# Design notebook: a nanobody against a bacterial virulence factor domain-containing protein

Target, virulence factor domain-containing protein: MPQLITIYWRDIPSQVIAKHGRKSAKVRLSARFQEAIDKAAMRAGRQGSDEYLEDWRRAYEDCGPDLEEKANTRAQALETQFSDDELKRYVKAKGLTPEANPNNTLIKSIQKK

Starting nanobody, numbered straight along the chain as shown: QVQLQESGGGLVQAGGSLRLSCAVSGSTSSVERYGWYRQAPGKQREFVASIYSNGGTLYRDSVKGRFTISRDNAKNTVYLQMNSLKPEDTAVYYCNAGEFIEGGDRPVSLYWGQGTQVTVSS

The two are predicted to dock like this:
């Protein structure tokens, strides 16, 4: 089964790979993602450390057979999903998915349980 | 897979300039970025500058405007031009490469040079 693999540092993506056996198609995201990762790592106090490496991960999902199309489509979706402003939010959250605003009552209600 | 060797360090007076070189050898096709880091005695290693595969750059705020990272692909060399040096820039400077890897526990590997000493006297 072909797989679509997204490479993340914490929750910031950097590369997409569509792979089936020995065949692969790889797409690197634009430089602003790597810049955000480096900024987030600096905020987290992890730049250049073993802990920094531990935060890199692969995320897998099954995909259809056209590897180049799947990799390019996913990469374009990520480019759209992560605006410059959204990446700034991830940087401020040290590379993690940003929490809701402190005034978000729904998040506070869920956490009380 | 990637080997890095720094050169160009030395003793310089405050206000002076140095250019560090990082000779890169080995297989570089999967390298996403090169960077310079520094470590003063008794302190944590800290980020200085990075250059990415598409030519983009990033600098630590305290060096922005004074330091310039660049890459010469024909010579397989990464440079750090350091101008307006201050005593607080004194450190061992390390060249670094981040490479995407297949297999293993983590998708990225870091490679480090041996370091070059920069000493800035007042």

Both the complexes and the binding outcomes below were computed from models of target and binder; none was measured.

## Step 1: F100Y and E102D

Both mutations fell in CDR3. F100 packed on the target's I7, S14, Q15 and W56, while E102 formed salt bridges with its K19 and K26. Predicted binding affinity following F100Y and E102D turned out essentially unchanged, so the incumbent stayed. Y100 kept I7 and Q15 and added an H-bond to S14. D102 held only K26. Both changes were conservative, one keeping the aromatic ring and the other the negative charge, which probably explains the small effect.

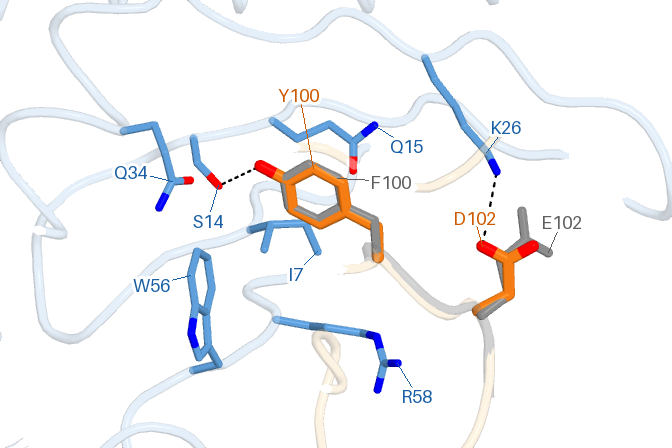
F100Y and E102D, with old side chains gray, new ones orange, and the target's I7, S14, Q15, K26, Q34, W56 and R58 blue. Only one of the repeated predictions is pictured each time, with dashes for its possible hydrogen bonds; the discussion ignores those that don't recur across predictions.

## Step 2: V31T, P107S and L110Y

V31 in CDR1 made a backbone H-bond to the target's R28. In CDR3, P107 packed on I7, W56, R57 and R58, and L110 on Y52 and L53. In silico, the triple variant's predicted affinity declined relative to the incumbent, which was kept. T31 lost its hold on R28. S107 kept I7 and gained an H-bond to R58, but left W56 and R57. Y110 stayed on Y52 and L53 and added an H-bond to Y52. The smaller, polar serine probably filled the surface near W56 less well, though the three mutations were not separated.

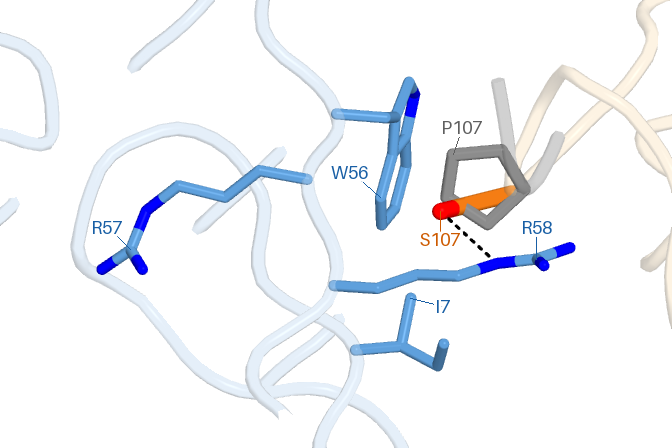
P107S beside the target's I7, W56, R57 and R58.

## Step 3: I101L and L110E

I101 gave the target's R58 a backbone H-bond, and L110 again sat against Y52 and L53. Predicted binding after I101L and L110E was worse than that of the incumbent, which remained in place. L101 kept the backbone bond, as a change of side chain might allow. E110 still lay against Y52 and L53, so the contact list changed little there. A likely cost was placing a negative charge against a largely nonpolar patch.

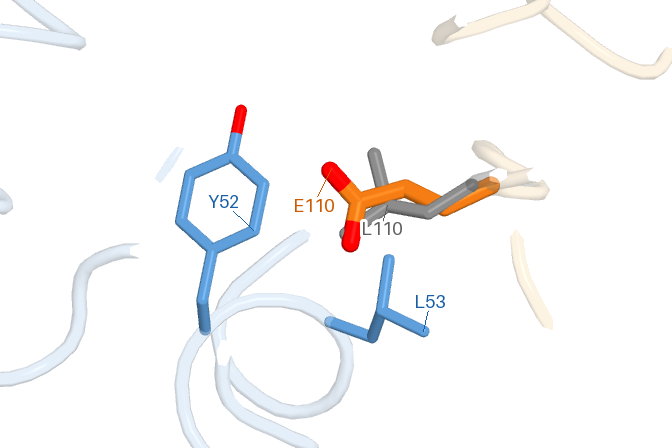
L110E beside the target's Y52 and L53.

## Step 4: R33K and F100Y

R33 in CDR1 paired with the target's D38 in a salt bridge and H-bonded to its Y52. F100 had the CDR3 contacts described in step 1. Predicted binding affinity following R33K and F100Y turned out much lower, and the incumbent stood. The model settled on no reliable placement for this complex, so there were no contacts to compare. F100Y had been tolerated alongside E102D, which casts more suspicion on R33K without proving it.

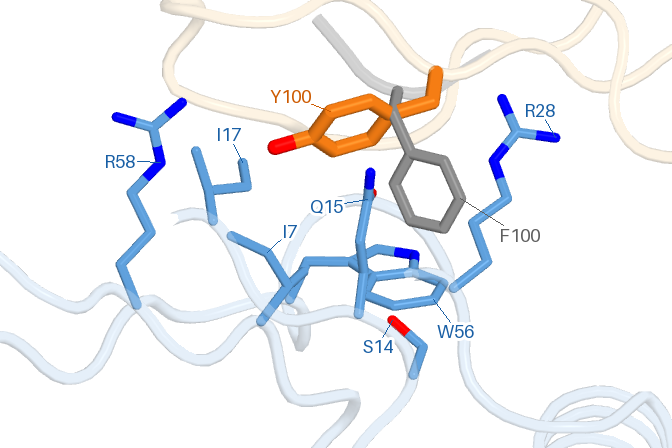
F100Y beside the target's I7, S14, Q15, I17, R28, W56 and R58.

## Step 5: E32D, E102Y and P107D

E32 in CDR1 formed a salt bridge with the target's R28 and packed on Q34. E102 faced K19 and K26, and P107 covered I7, W56, R57 and R58. In silico, this variant's predicted affinity fell far below that of the incumbent, which was retained. D32 only grazed R28 and Q34. Y102 packed on I17, S24 and K26, and D107 gained a salt bridge with R58 but lost W56 and R57. Removing the negative charge opposite two lysines is one plausible cost among several.

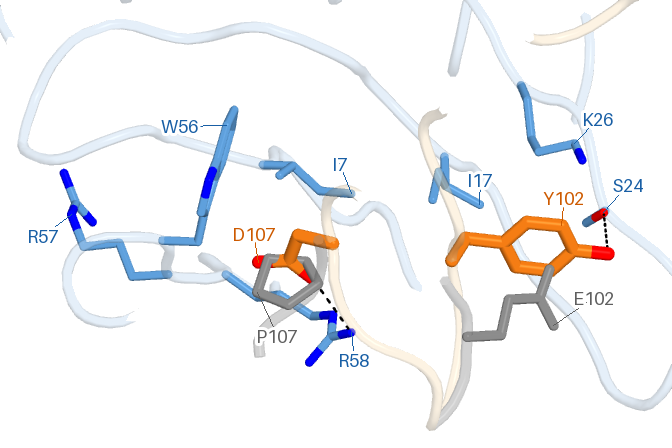
P107D and E102Y beside the target's I7, I17, S24, K26, W56, R57 and R58.

## Step 6: S29A and R33S

Both positions lie in CDR1. S29 made a backbone H-bond to the target's R28, and R33 held D38 and Y52. Predicted binding after S29A and R33S was worse than that of the incumbent, which did not change. Neither A29 nor S33 kept a lasting contact with the target. Serine is short and uncharged, so it could not replace arginine's salt bridge with D38; that loss probably contributed.

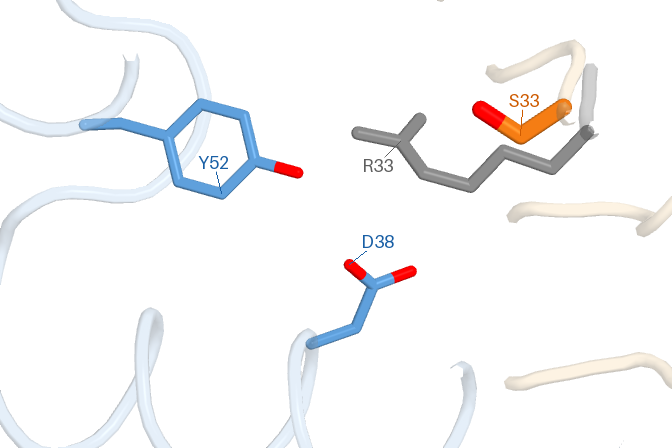
R33S beside the target's D38 and Y52.

## Step 7: S30D and N54D

S30 in CDR1 only brushed the target's R28, while N54 in CDR2 packed on A31. Predicted binding affinity following S30D and N54D turned out higher, and the pair was carried forward as the new incumbent. D30 still only brushed R28. D54 stayed on A31, with its negative charge close to that of E35. The binder's L58 also gained packing on D38 and M42. A negative charge near R28 may have helped, but the contacts do not settle which mutation mattered.

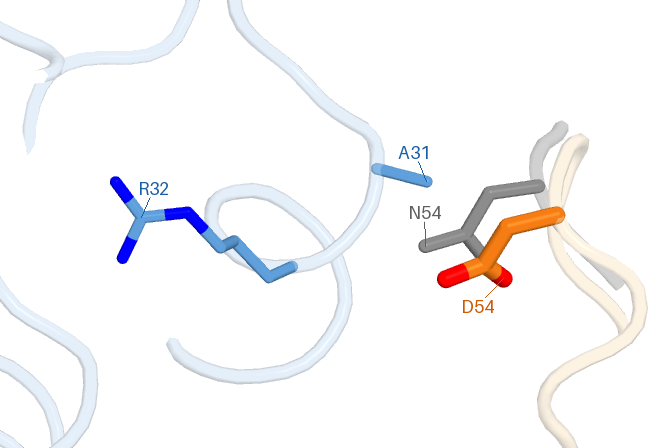
N54D beside the target's A31 and R32, with the old binder laid onto the new pose.

## Step 8: D54N, G103E and R106S

This step reversed D54 to asparagine and changed two CDR3 residues. G103 made a backbone H-bond to the target's R58. R106 packed on L53 and E54, H-bonded to the backbone of E54 and W56, and made its own backbone H-bond to R58. In silico, the variant's predicted affinity was far below that of the incumbent, which was kept. N54 remained on A31, E103 barely met R58, and S106 kept the backbone bond to R58 while H-bonding to the backbone of L53. These contacts do not clearly explain so large a drop.

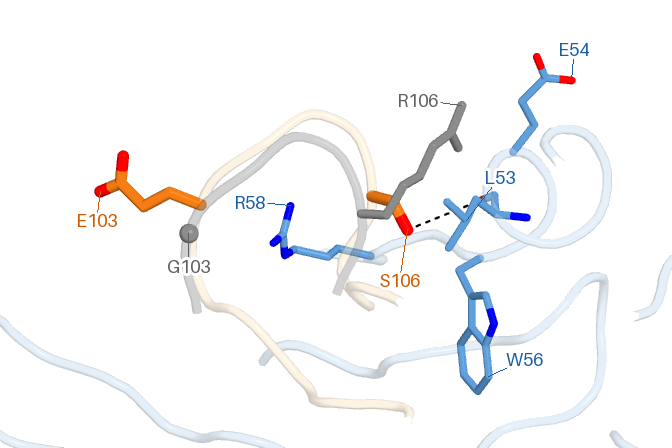
R106S and G103E beside the target's L53, E54, W56 and R58.

## Step 9: G98L and R106S

G98 in CDR3 had no lasting target contact; R106 had the contacts listed in step 8. Predicted binding after G98L and R106S was better than that of the incumbent, so both mutations were carried forward. L98 packed on the target's Y52 and W56, while S106 kept only its backbone H-bond to R58. The binder's Q44 also gained contacts with G48, S49 and D50. New nonpolar packing against two aromatic residues is a likely benefit, though G98L was not tested alone.

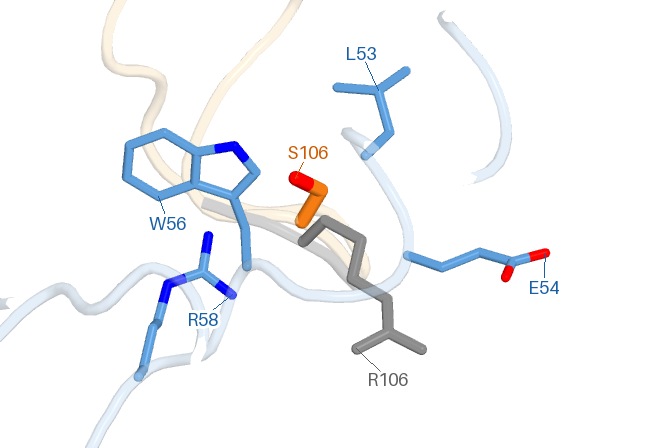
R106S beside the target's L53, E54, W56 and R58.

## Step 10: Y52L and E102Q

The binder's Y52, in CDR2, packed on the target's Q34, E35 and D38 and H-bonded to D38. E102 still bridged K19 and K26. Predicted binding affinity following Y52L and E102Q turned out much lower, leaving the incumbent in place. L52 reached only A31 and Q34. Q102 H-bonded to K19 and made a backbone H-bond to R58, but carried no charge. Losing the aromatic ring and the negative charge may both have hurt.

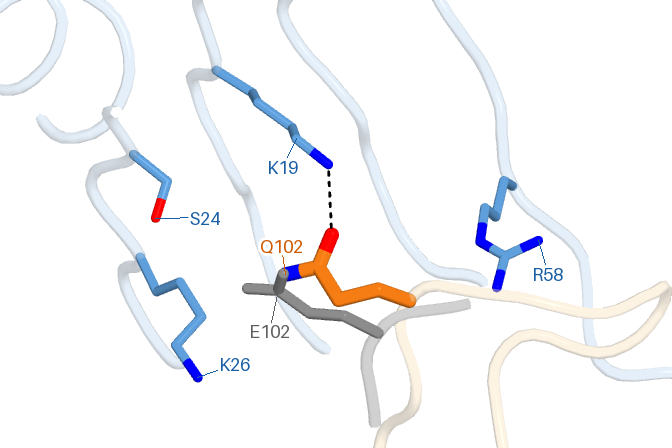
E102Q beside the target's K19, S24, K26 and R58.

## Step 11: F100Y, G103E and L110M

F100 packed on the target's I7, S14, Q15 and R28, G103 made its backbone H-bond to R58, and L110 packed on S49, Y52 and L53. In silico, the triple variant's predicted affinity was on par with that of the incumbent, which stayed. Y100 kept S14, Q15 and R28 and H-bonded to Q34. E103 lost its target contact, and M110 held Y52 and L53. Methionine is also nonpolar, which may be why it was tolerated. E102 shifted its salt bridge from K26 to R58.

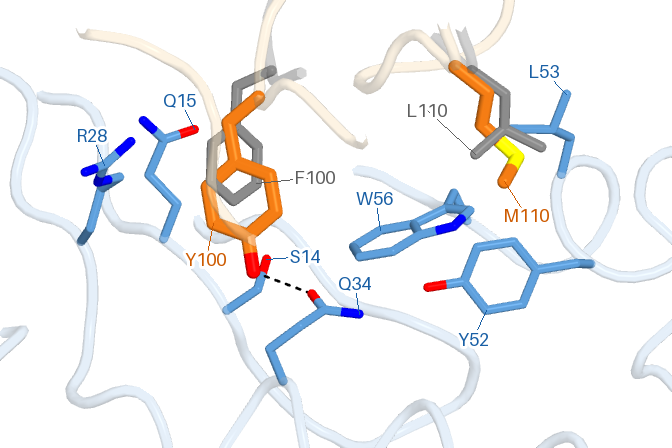
F100Y and L110M beside the target's S14, Q15, R28, Q34, Y52, L53 and W56.

## Step 12: E32D, L58R and G104A

E32 contacted the target's R28 and Q34, L58 in CDR2 packed on D38, K39 and M42, and G104 made a backbone H-bond to R58. Predicted binding after these three mutations was far worse than that of the incumbent, which was retained. D32 kept the salt bridge but lost Q34, and A104 kept its backbone bond. R58 on the binder only skimmed E35, D38 and K39. Replacing nonpolar leucine with a positive charge near K39 was probably unfavorable, although the mutations came together.

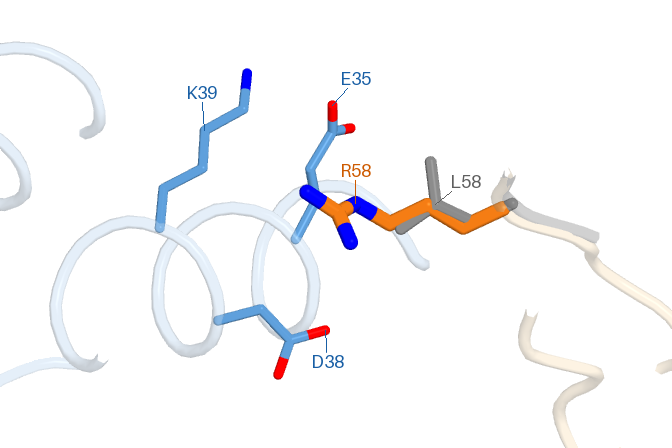
L58R beside the target's E35, D38 and K39, with the old binder laid onto the new pose.

## Step 13: S53N and L110E

S53 in CDR2 only touched the edge of the target's A31; L110 packed on S49, Y52 and L53. Predicted binding affinity following S53N and L110E turned out much lower, so the incumbent held. N53 had no lasting contact. E110 kept Y52 and L53 but not S49. As in step 3, a charge in a mostly nonpolar contact is the likelier problem, though S53N was not ruled out.

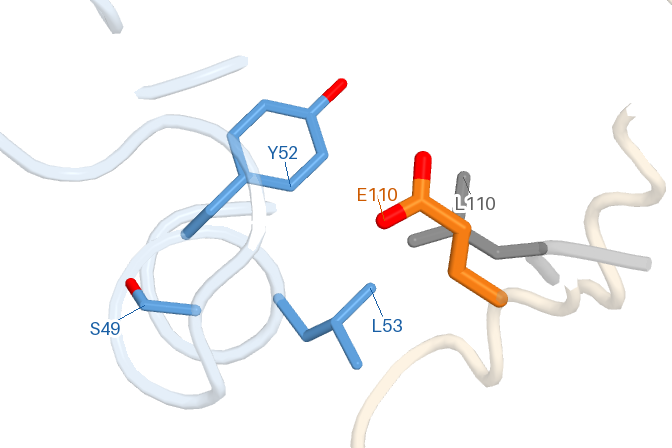
L110E beside the target's S49, Y52 and L53.

## Step 14: E32I, Y52F and F100Y

E32 bridged the target's R28 and packed on Q34. The binder's Y52 packed on Q34, E35 and D38 and H-bonded to D38, while F100 packed on I7, S14, Q15 and R28. In silico, the variant's predicted affinity improved over the incumbent, and all three mutations were carried forward. I32 kept Q34 without the salt bridge. F52 kept all its packing without the H-bond. Y100 H-bonded to S14's side chain and backbone and packed on Q15 and R28. Tyrosine's added polarity suits S14, but the gain cannot be assigned to one mutation.

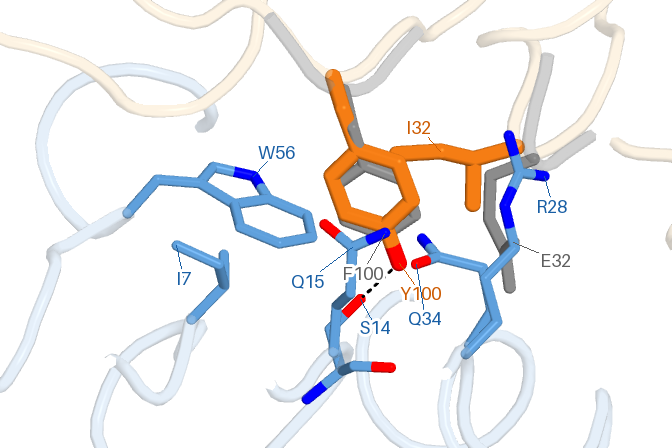
F100Y and E32I beside the target's I7, S14, Q15, R28, Q34 and W56.

## Step 15: V31L, I32L and S106A

V31 made its backbone H-bond to the target's R28, I32 packed on Q34, and S106 made a backbone H-bond to R58. Predicted binding after V31L, I32L and S106A was worse than that of the incumbent, which remained. L31 and A106 kept their backbone bonds, but L32 moved from Q34 to R28. Y100, though not mutated, lost its H-bonds to S14. That loss may have contributed; its cause is unclear.

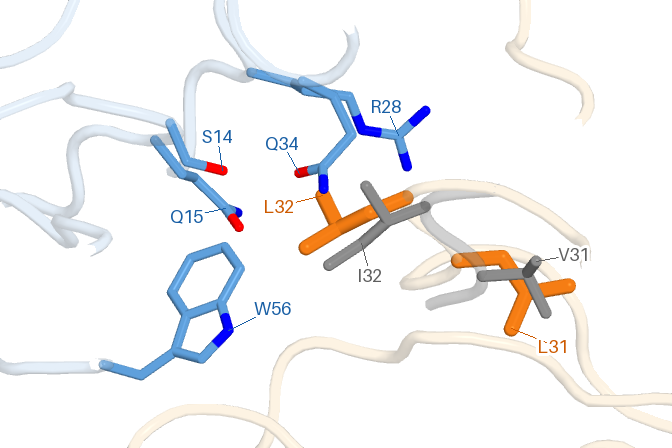
I32L and V31L beside the target's S14, Q15, R28, Q34 and W56.

## Step 16: F52Y, D54N and Y100F

F52 packed on the target's Q34, E35 and D38. D54 sat on A31 near E35, and Y100 H-bonded to S14 while packing on Q15 and R28. Predicted binding affinity following these three reversals turned out about unchanged, and the incumbent stayed. Y52 regained its H-bond to D38, N54 H-bonded to E35, and F100 packed on I7, S14, Q15 and R28. Gained and lost polar contacts may have roughly balanced.

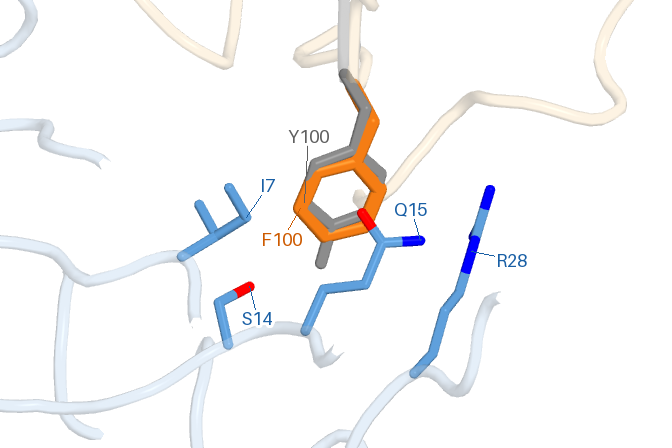
Y100F beside the target's I7, S14, Q15 and R28.

## Step 17: I32E and R33K

I32 packed on the target's Q34, and R33 packed there too while bridging D38. In silico, the double variant's predicted affinity declined relative to the incumbent, which was kept. E32 regained a salt bridge with R28, and K33 kept D38 and H-bonded to Y52. These contacts look adequate on paper and do not explain the decline.

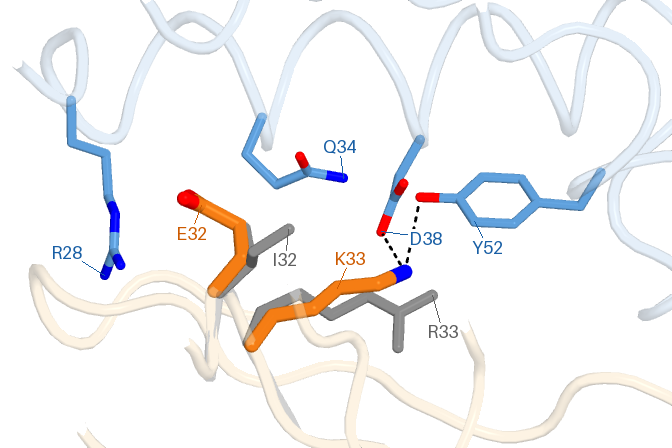
R33K and I32E beside the target's R28, Q34, D38 and Y52.

## Final design and what this target wants

The overall best was the step 14 design, predicted to bind far better than the start. It carried S30D, E32I, Y52F, N54D, G98L, F100Y and R106S.

Final nanobody: QVQLQESGGGLVQAGGSLRLSCAVSGSTSDVIRYGWYRQAPGKQREFVASIFSDGGTLYRDSVKGRFTISRDNAKNTVYLQMNSLKPEDTAVYYCNALEYIEGGDSPVSLYWGQGTQVTVSS

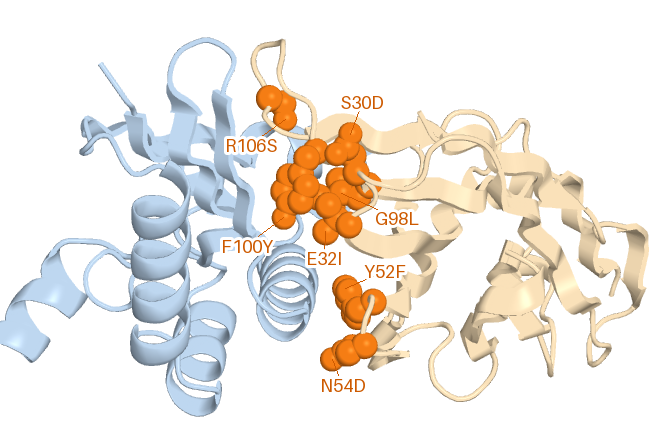
The whole final complex, target pale blue and binder pale orange, with side chains that differ from the start as orange spheres.

The predictions favor nonpolar or aromatic side chains over much of this interface. At binder position 52, tyrosine and phenylalanine both served against the target's Q34, E35 and D38, while leucine appeared in a much weaker variant. Position 100 accepted either aromatic residue near S14 and Q15. Leucine suited position 58, and position 110 took leucine or methionine; glutamate at 110 appeared in two weaker variants. Leucine at 98 is promising against the target's Y52 and W56, and proline at 107 is best left alone.

Charge seems to matter in two places. Arginine at 33 faces D38, and every variant replacing it was predicted weaker, even when lysine kept the salt bridge. An acid at 102 suits K19 and K26; losing that charge coincided with large drops. Position 32 needs no charge: isoleucine was part of an improvement, while leucine and aspartate appeared only in weaker variants.

Backbone H-bonds from CDR1 to R28 and from CDR3 to R58 recur throughout, so loop shape deserves care. Most mutations were tested in groups, so these remain preferences to check one at a time.